A glutamate on a helix, flanked by a second acidic residue and by hydrophobic side chains, marked the site on the methylated-DNA--protein-cysteine methyltransferase of Candidatus Dojkabacteria. The binder was a nanobody of 115 residues. All structures were computed, and every binding outcome was a prediction drawn from those models, with nothing measured.

The target, possibly a single domain of the protein, had the sequence: MSTASDAVFRSLRLVPKGRVVTYGQLASASGIKSARAVGRILHNNPNIETNPCHRVVFADGSLSESFAFGGFEAQYELLRSEGVFFSKNKVDLKISGYHFREVDGSPLS

The starting nanobody, numbered sequentially along its chain instead of by an antibody scheme, was: QVQLVESGGALVQPGGSLRLSCAASGFTVSKNYMRWYRQAPGKEREWVAGMVAGSSIKSYEDSVKGRFTISRDDARNTVYLQMNSLKPEDTAVYYCNVKVKKKYWGQGTQVTVSS

This is the structural model for those sequences.
């Protein structure tokens, strides 16, 4: 509903099946100062079908115990079903990470 | 309080189909991540399929993709597992599962795929 929520969900919709971003990456891509603020917005996601919040992970690749649509196990099983690669129960961001692009097409990292 | 009751398990021939049901009470199926697991004799219980709360999003273990379909009927508070193209390696006791503060399991329903 808010401008910040709209920006976050708009950026989130760019993350393809089989890839993930971190809260920090999503914050940067959305013009939001705080990764924690992004987490609160995602927790209130009205529709996981349009806004794939399961594709957002912590900076070390770990998943959220408080993932709004079923906790850690739901997020894990969804990501595995999408082909995301895990090492030691964390997403391997080198293999499965996604990089947003600048307006000119360059990576936003 | 929270209860899960699986049904529909049977003996079927390879290539056959079955539909399992999981009748739930004490919580709302559509507001929870519902899962099917299976356990073959002498093996650990393994995840088979899941259905995301408040959505049509589904997840599957690789060996059942394209053959099994999870679904739910919100009016009946029931989750289903449609199993097609059954193979002998699908033989197991099938359980549905939910976490509402803690994990709850049904008693299971036996599926046997044998000629």
């Amino acid at each position: 509903m808010s401008t910040a929520s709209d920006a976050v969900f708009r950026s989130l919709r760019l993350v393809p099946k089989g890839r993930v971003v971190t809260y920090g990456q999503l914050a940067s891509a959305s013009g939001i100062k705080s990764a924690r603020a992004v987490g609160r917005i995602l927790h209130n996601n009205p529709n996981i079908e349009t806004n794939p919040c399961h594709r957002v992970v912590f900076a070390d690749g770990s998943l959220s115990e408080s993932f709004a649509f079923g906790g850690f196990e739901a997020q894990y099983e969804l990501l595995r079903s999408e082909g995301v690669f895990f090492s030691k129960n964390k997403v391997d961001l080198k293999i499965s990470g996604y990089h947003f692009r600048e307006v000119d097409g360059s990576p936003l990292s | 309080q929270v209860q899960l009751v699986e049904s529909g398990g049977a003996l079927v021939q390879p290539g056959g189909s079955l539909r399992l049901s999981c009748a739930a009470s004490g919580f709302t199926v559509s507001k929870n991540y519902m899962r099917w697991y299976r356990q073959a004799p002498g093996k650990e219980r393994e995840w088979v399929a899941g259905m995301v709360a408040g959505s049509s999003i589904k997840s599957y273990e690789d060996s059942v993709k394209g053959r099994f379909t999870i679904s739910r009927d919100d009016a009946r508070n029931t989750v289903y597992l449609q199993m097609n193209s059954l193979k002998p390696e699908d033989t197991a006791v099938y359980y549905c599962n939910v976490k509402v503060k803690k994990k709850y399991w049904g008693q299971g329903t036996q599926v046997t795929v044998s000629s």

That glutamate, target Glu77, met binder Tyr33 and Arg35 of CDR1 and framework Trp47. The binder's CDR2 lay across target Ile48, Glu49, Phe69 and Leu78, while CDR3 reached target Glu73. Each step mutated the template, the best design so far, and was compared with it.

For p.Tyr33His with p.Val52Tyr, the prediction in brief was far worse. Binder Tyr33 had rested against target Ala74 and hydrogen-bonded to Glu77, while Val52 in CDR2 had touched target Ile48, Phe69 and Leu78. The variant could not be placed reliably, so neither mutation could be singled out, and both were dropped.

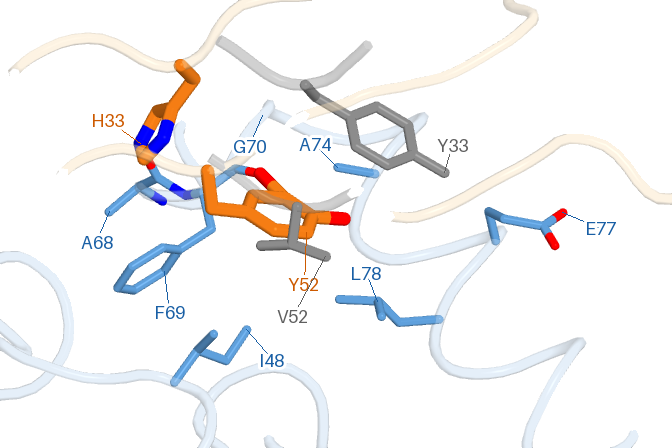
Mutations p.Tyr33His and p.Val52Tyr, with old side chains in gray, new ones in orange, and target residues including Phe69, Glu77 and Leu78 in blue. Dashes in these pictures mark polar contacts in a single prediction; only those that persist from model to model count as bonds in the text.

Introduced into the template, p.Ala53Pro produced a gain in predicted binding. In CDR2, alanine had only grazed target Phe69, whereas proline settled against it. Proline rings pair well with aromatic rings and also restrain the backbone, and either property may have helped. This variant became the template.

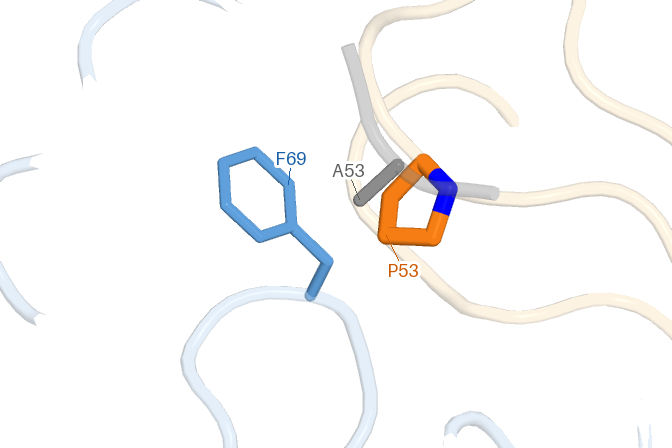
Mutation p.Ala53Pro beside target Phe69.

With p.Tyr33Met and p.Lys58Asn, the modelled grip loosened greatly, and the pair was discarded. No dependable binding geometry emerged. Methionine lacked the hydroxyl that tyrosine could offer target Glu77, and Lys58 in CDR2 had merely brushed target Leu78 and Ser81. Suspicion therefore fell on position 33, without proof.

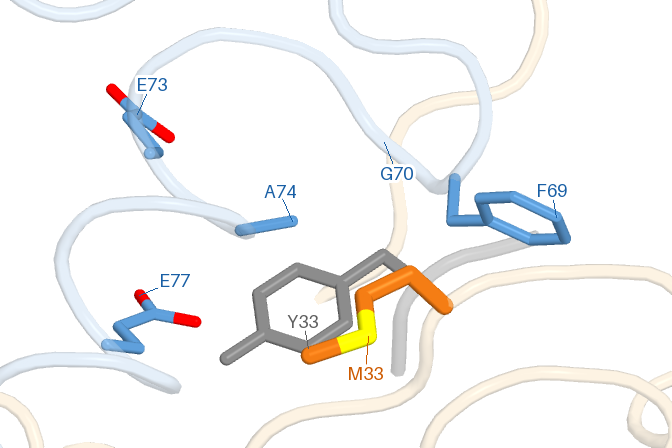
Mutation p.Tyr33Met near target Glu73, Ala74 and Glu77.

The binder with p.Ser56Thr roughly matched the template in predicted affinity. This CDR2 position kept its backbone hydrogen bond to target Glu49, and threonine added another hydrogen bond to the same residue. Such a bond must compete with water, which may explain why it brought no clear benefit. Serine stayed.

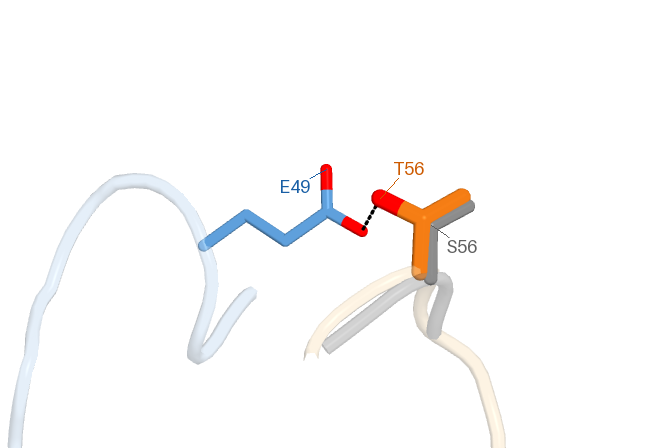
Mutation p.Ser56Thr beside target Glu49.

When p.Pro53Thr was introduced, the models showed looser binding. Threonine still lay against target Phe69 and even hydrogen-bonded to its backbone. Proline's shape or rigidity was apparently worth more than the added polar contact, and proline was retained.

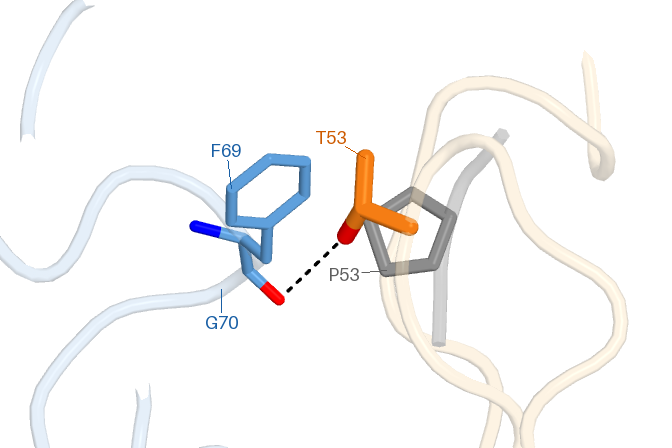
Mutation p.Pro53Thr with target Phe69 and Gly70.

The computed verdict on p.Pro53Val with p.Ser55Arg was much worse. Valine kept the contact with target Phe69, but the neighboring binder Val52 lost its own. Arginine, also in CDR2, leaned on target Glu49 as serine had, forming no salt bridge despite its complementary charge. The loss could not be divided between the mutations, and neither was kept.

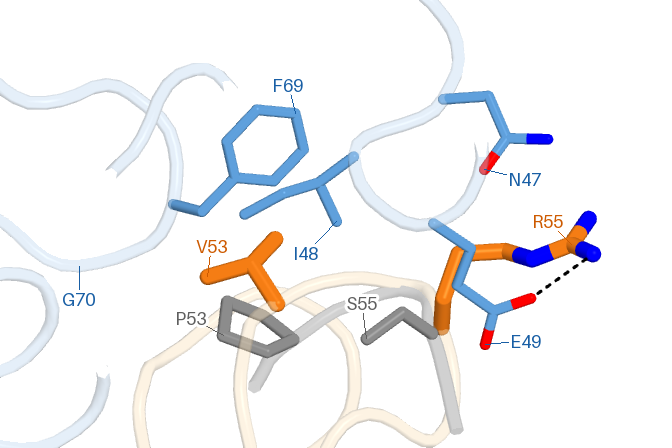
Mutations p.Pro53Val and p.Ser55Arg near target Ile48, Glu49 and Phe69.

Placed in the template alone, p.Tyr33Ser caused a large loss of predicted binding and was rejected. The models gave no trustworthy arrangement of the complex. Serine had a hydroxyl, but presumably could neither carry it as far as target Glu77 nor cover Ala74 as the aromatic ring had.

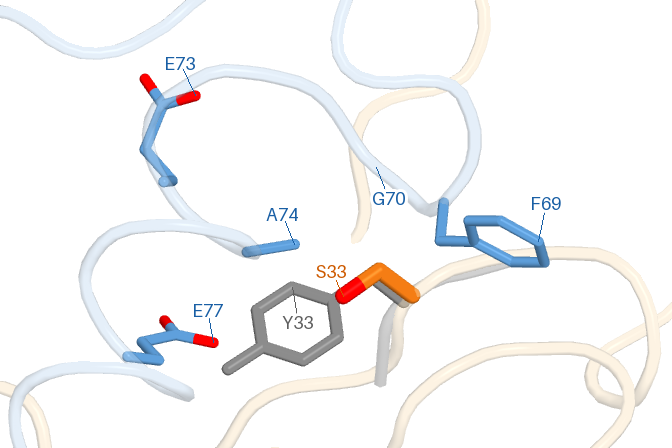
Mutation p.Tyr33Ser near target Ala74 and Glu77.

The predicted hold of the p.Pro53Ile variant slackened. Isoleucine reached target Phe69, yet binder Val52 lost contact with that ring and binder Tyr33 no longer pressed against target Glu77. A bulkier, branched side chain seemed to unsettle its neighbors, so hydrophobicity alone was not enough here. The template was unchanged.

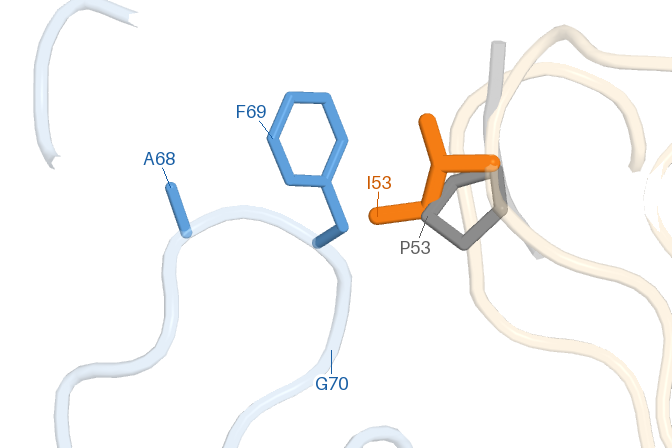
Mutation p.Pro53Ile with target Ala68, Phe69 and Gly70.

The binder carrying p.Arg35Tyr fell far short of the template in the predictions and was set aside. Arginine had formed salt bridges with both target Glu73 and Glu77. With tyrosine, the position of the binder became uncertain, plausibly because a neutral ring could not balance two neighboring carboxylates.

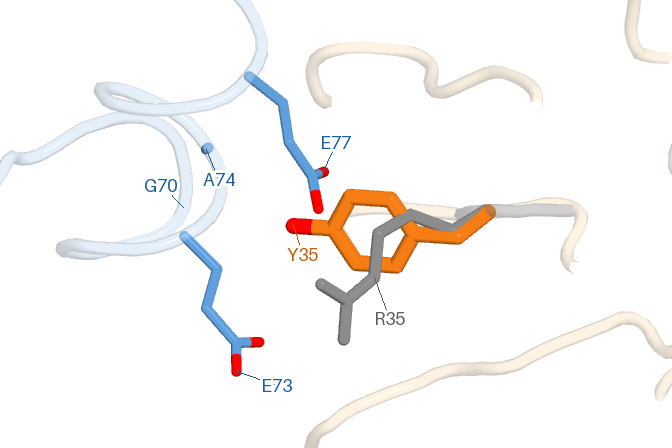
Mutation p.Arg35Tyr, laid onto the earlier design's pose, near target Glu73 and Glu77.

Introducing p.Pro53Ala and p.Ile57Gly led to much weaker computed binding. Alanine again made only glancing contact with target Phe69. Glycine in CDR2 gave up isoleucine's packing against target Ile48 and Glu49, offering a backbone hydrogen bond to Glu49 instead. A new salt bridge between binder Glu61 and target Arg80 evidently did not make up for the lost nonpolar surface, and both mutations were abandoned.

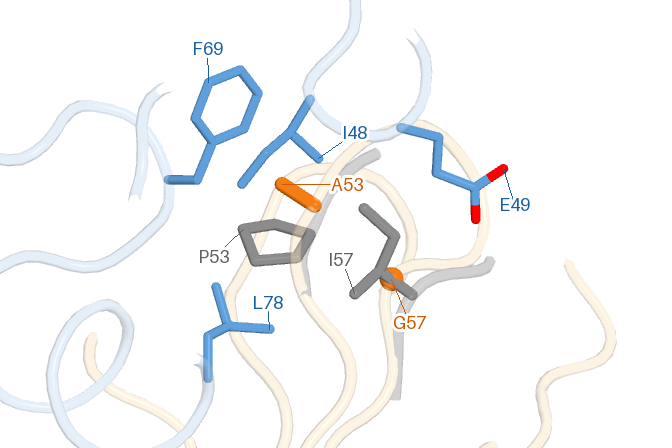
Mutations p.Pro53Ala and p.Ile57Gly with target Ile48, Glu49, Phe69 and Leu78.

Summed up briefly, p.Tyr33Trp was predicted to be far worse. Tryptophan hydrogen-bonded to target Glu77 and touched Ala74 and Leu78, and binder Tyr37 gained a hydrogen bond to Glu77. However, binder Arg35 ceased to pack against target Glu73, and binder Pro53 came away from target Phe69. The larger ring appeared to disturb the surrounding fit, so tyrosine remained.

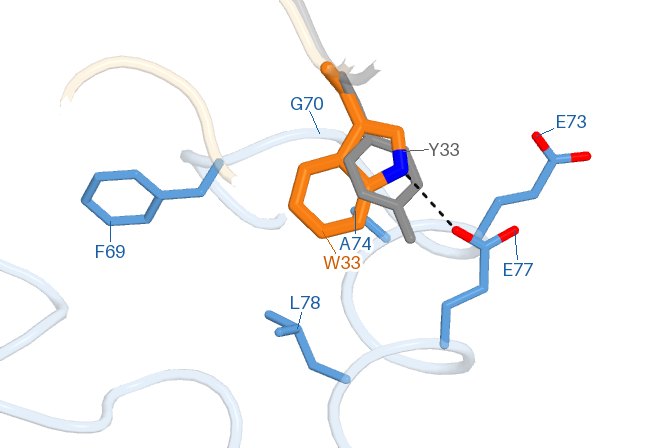
Mutation p.Tyr33Trp among target Phe69, Glu73, Ala74, Glu77 and Leu78.

On its own, p.Tyr33His produced a steep drop in modelled binding and was not adopted. Histidine preserved the Ala74 contact and the hydrogen bond to Glu77 on the target, but no longer lay against that glutamate. Taken with serine and tryptophan, this suggested that the position needed tyrosine's particular size and shape as well as a hydrogen-bond donor.

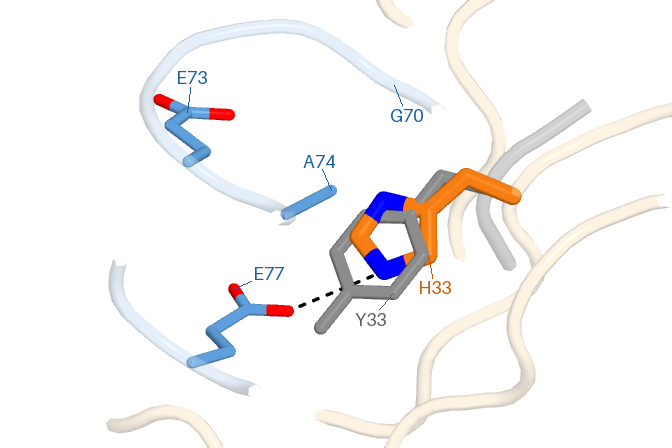
Mutation p.Tyr33His near target Ala74 and Glu77.

The expected grip of the p.Arg35Gln variant weakened sharply, and arginine was kept. The models did not settle on a credible complex. Glutamine could donate hydrogen bonds but was shorter and uncharged, so this result, like that for tyrosine, pointed to a need for positive charge facing target Glu73 and Glu77.

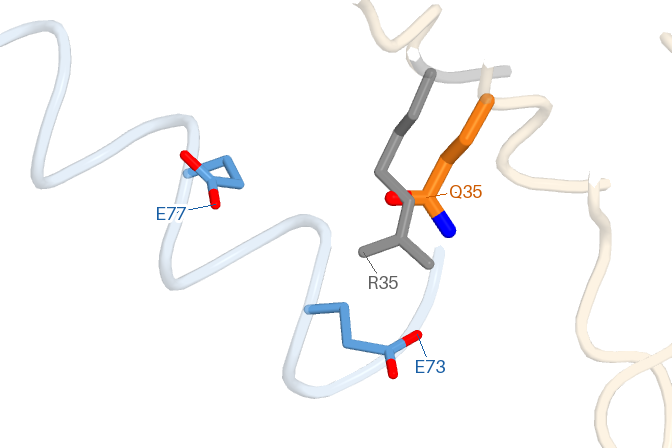
Mutation p.Arg35Gln facing target Glu73 and Glu77.

The binder with p.Tyr33Phe and p.Arg35Ser badly underperformed the template in the models. Phenylalanine covered target Glu73, Ala74 and Glu77 without a hydrogen bond, and serine made no lasting contact. Binder Trp47, Ser59 and Tyr60 also lost interactions with target Glu77, Leu78 and Ser81, respectively. Binder Lys99 gained a salt bridge to target Glu65, and binder Lys103 new packing against target Glu73, suggesting a shifted interface. The pair was dropped, with the cost of the missing tyrosine hydroxyl unresolved.

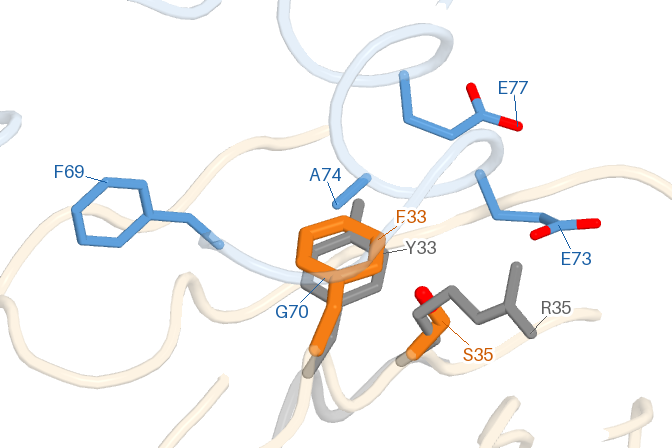
Mutations p.Tyr33Phe and p.Arg35Ser near target Glu73, Ala74 and Glu77.

When p.Lys58Thr was introduced, predicted binding held about steady. Lysine had skimmed target Leu78 and Ser81, and threonine skimmed only Leu78. A residue so marginal to the interface probably had little to gain or lose, and the template kept lysine.

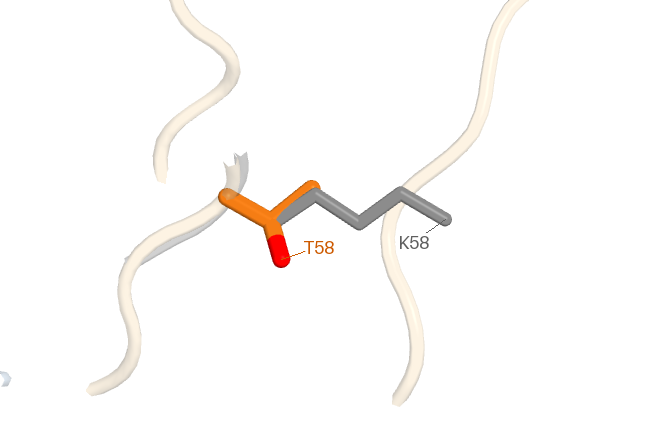
Mutation p.Lys58Thr, with no target residue close enough to be drawn.

In a word, p.Lys103Tyr was computed to be neutral. In CDR3, a salt bridge to target Glu73 gave way to a hydrogen bond, while binder Ile57 gained contact with target Leu78. Charge thus seemed dispensable here, unlike at binder position 35, although the mutation was not carried forward.

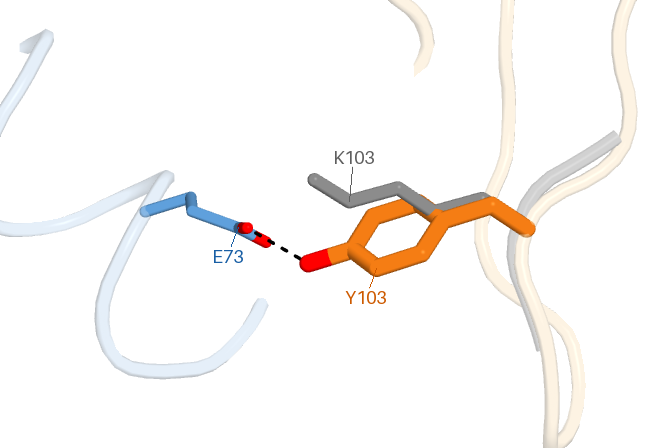
Mutation p.Lys103Tyr beside target Glu73.

Added to the template, p.Val52Pro lowered predicted binding and was rejected. Proline retained target Leu78 but lost Ile48 and Phe69. Packing of binder Tyr33 against target Glu77 and of binder Ser55 against target Glu49 also lapsed, while binder Glu61 formed a salt bridge with target Arg80. The backbone restraint that suited position 53 may have distorted the loop when placed one residue earlier.

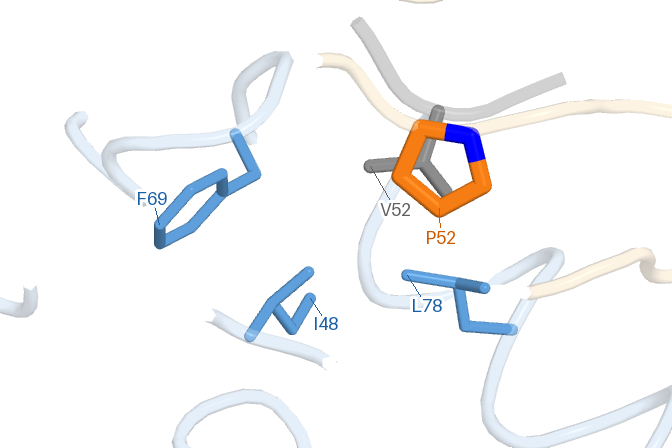
Mutation p.Val52Pro with target Ile48, Phe69 and Leu78.

With p.Gly54Leu and p.Ile57Leu, the modelled grip tightened, and this variant became the template. In CDR2, Leu54 lightly touched target Phe69 where glycine had made no stable contact, and Leu57 preserved the packing against target Ile48 and Glu49. Binder Pro53 extended its contact to target Gly70, while binder Val52 lost Phe69. The loop may have seated more snugly, but these small shifts did not fully explain the gain, and neither mutation could be credited alone.

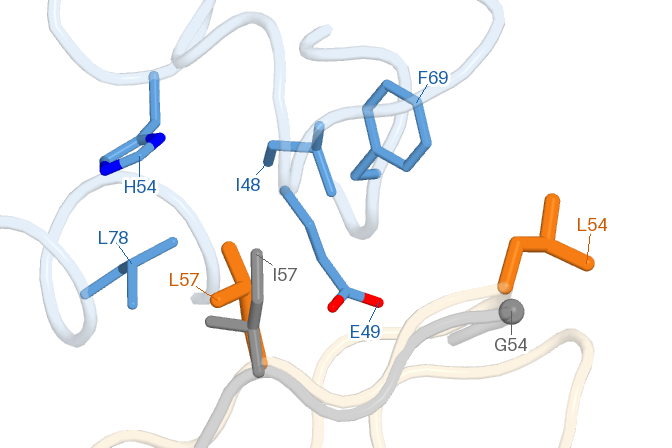
Mutations p.Gly54Leu and p.Ile57Leu near target Ile48, Glu49, His54, Phe69 and Leu78.

The best design overall carried p.Ala53Pro, p.Gly54Leu and p.Ile57Leu. It had a confidently modelled interface and was predicted to bind far better than the starting nanobody.

Its sequence was: QVQLVESGGALVQPGGSLRLSCAASGFTVSKNYMRWYRQAPGKEREWVAGMVPLSSLKSYEDSVKGRFTISRDDARNTVYLQMNSLKPEDTAVYYCNVKVKKKYWGQGTQVTVSS

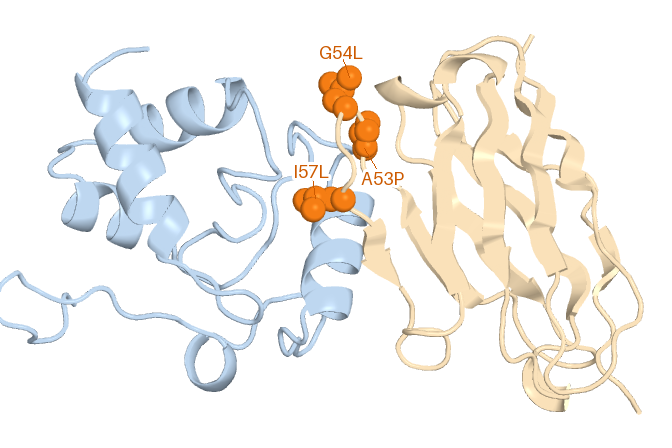
The final complex, with the target in pale blue, the binder in pale orange, and side chains that differ from the start as orange spheres.

The predictions favored a binder that surrounded target Glu77 with a tyrosine ring and hydroxyl at position 33, a positively charged arginine at 35, and framework Trp47. Every variant that altered 33 or 35 fared far worse. Framework Tyr60 and Lys65, never mutated, added hydrogen bonds to target Ser81.

In CDR2, the models favored closely fitted nonpolar side chains: valine at 52 against target Leu78, proline at 53 against target Phe69 and Gly70, and leucines at 54 and 57 as a pair, the latter against target Ile48 and Glu49. Binder positions 56, 58 and 103 each tolerated the substitution tried there alone. The predictions argued against proline at 52, branched side chains at 53 and probably glycine at 57, and against trading well-fitted packing for an extra hydrogen bond or salt bridge.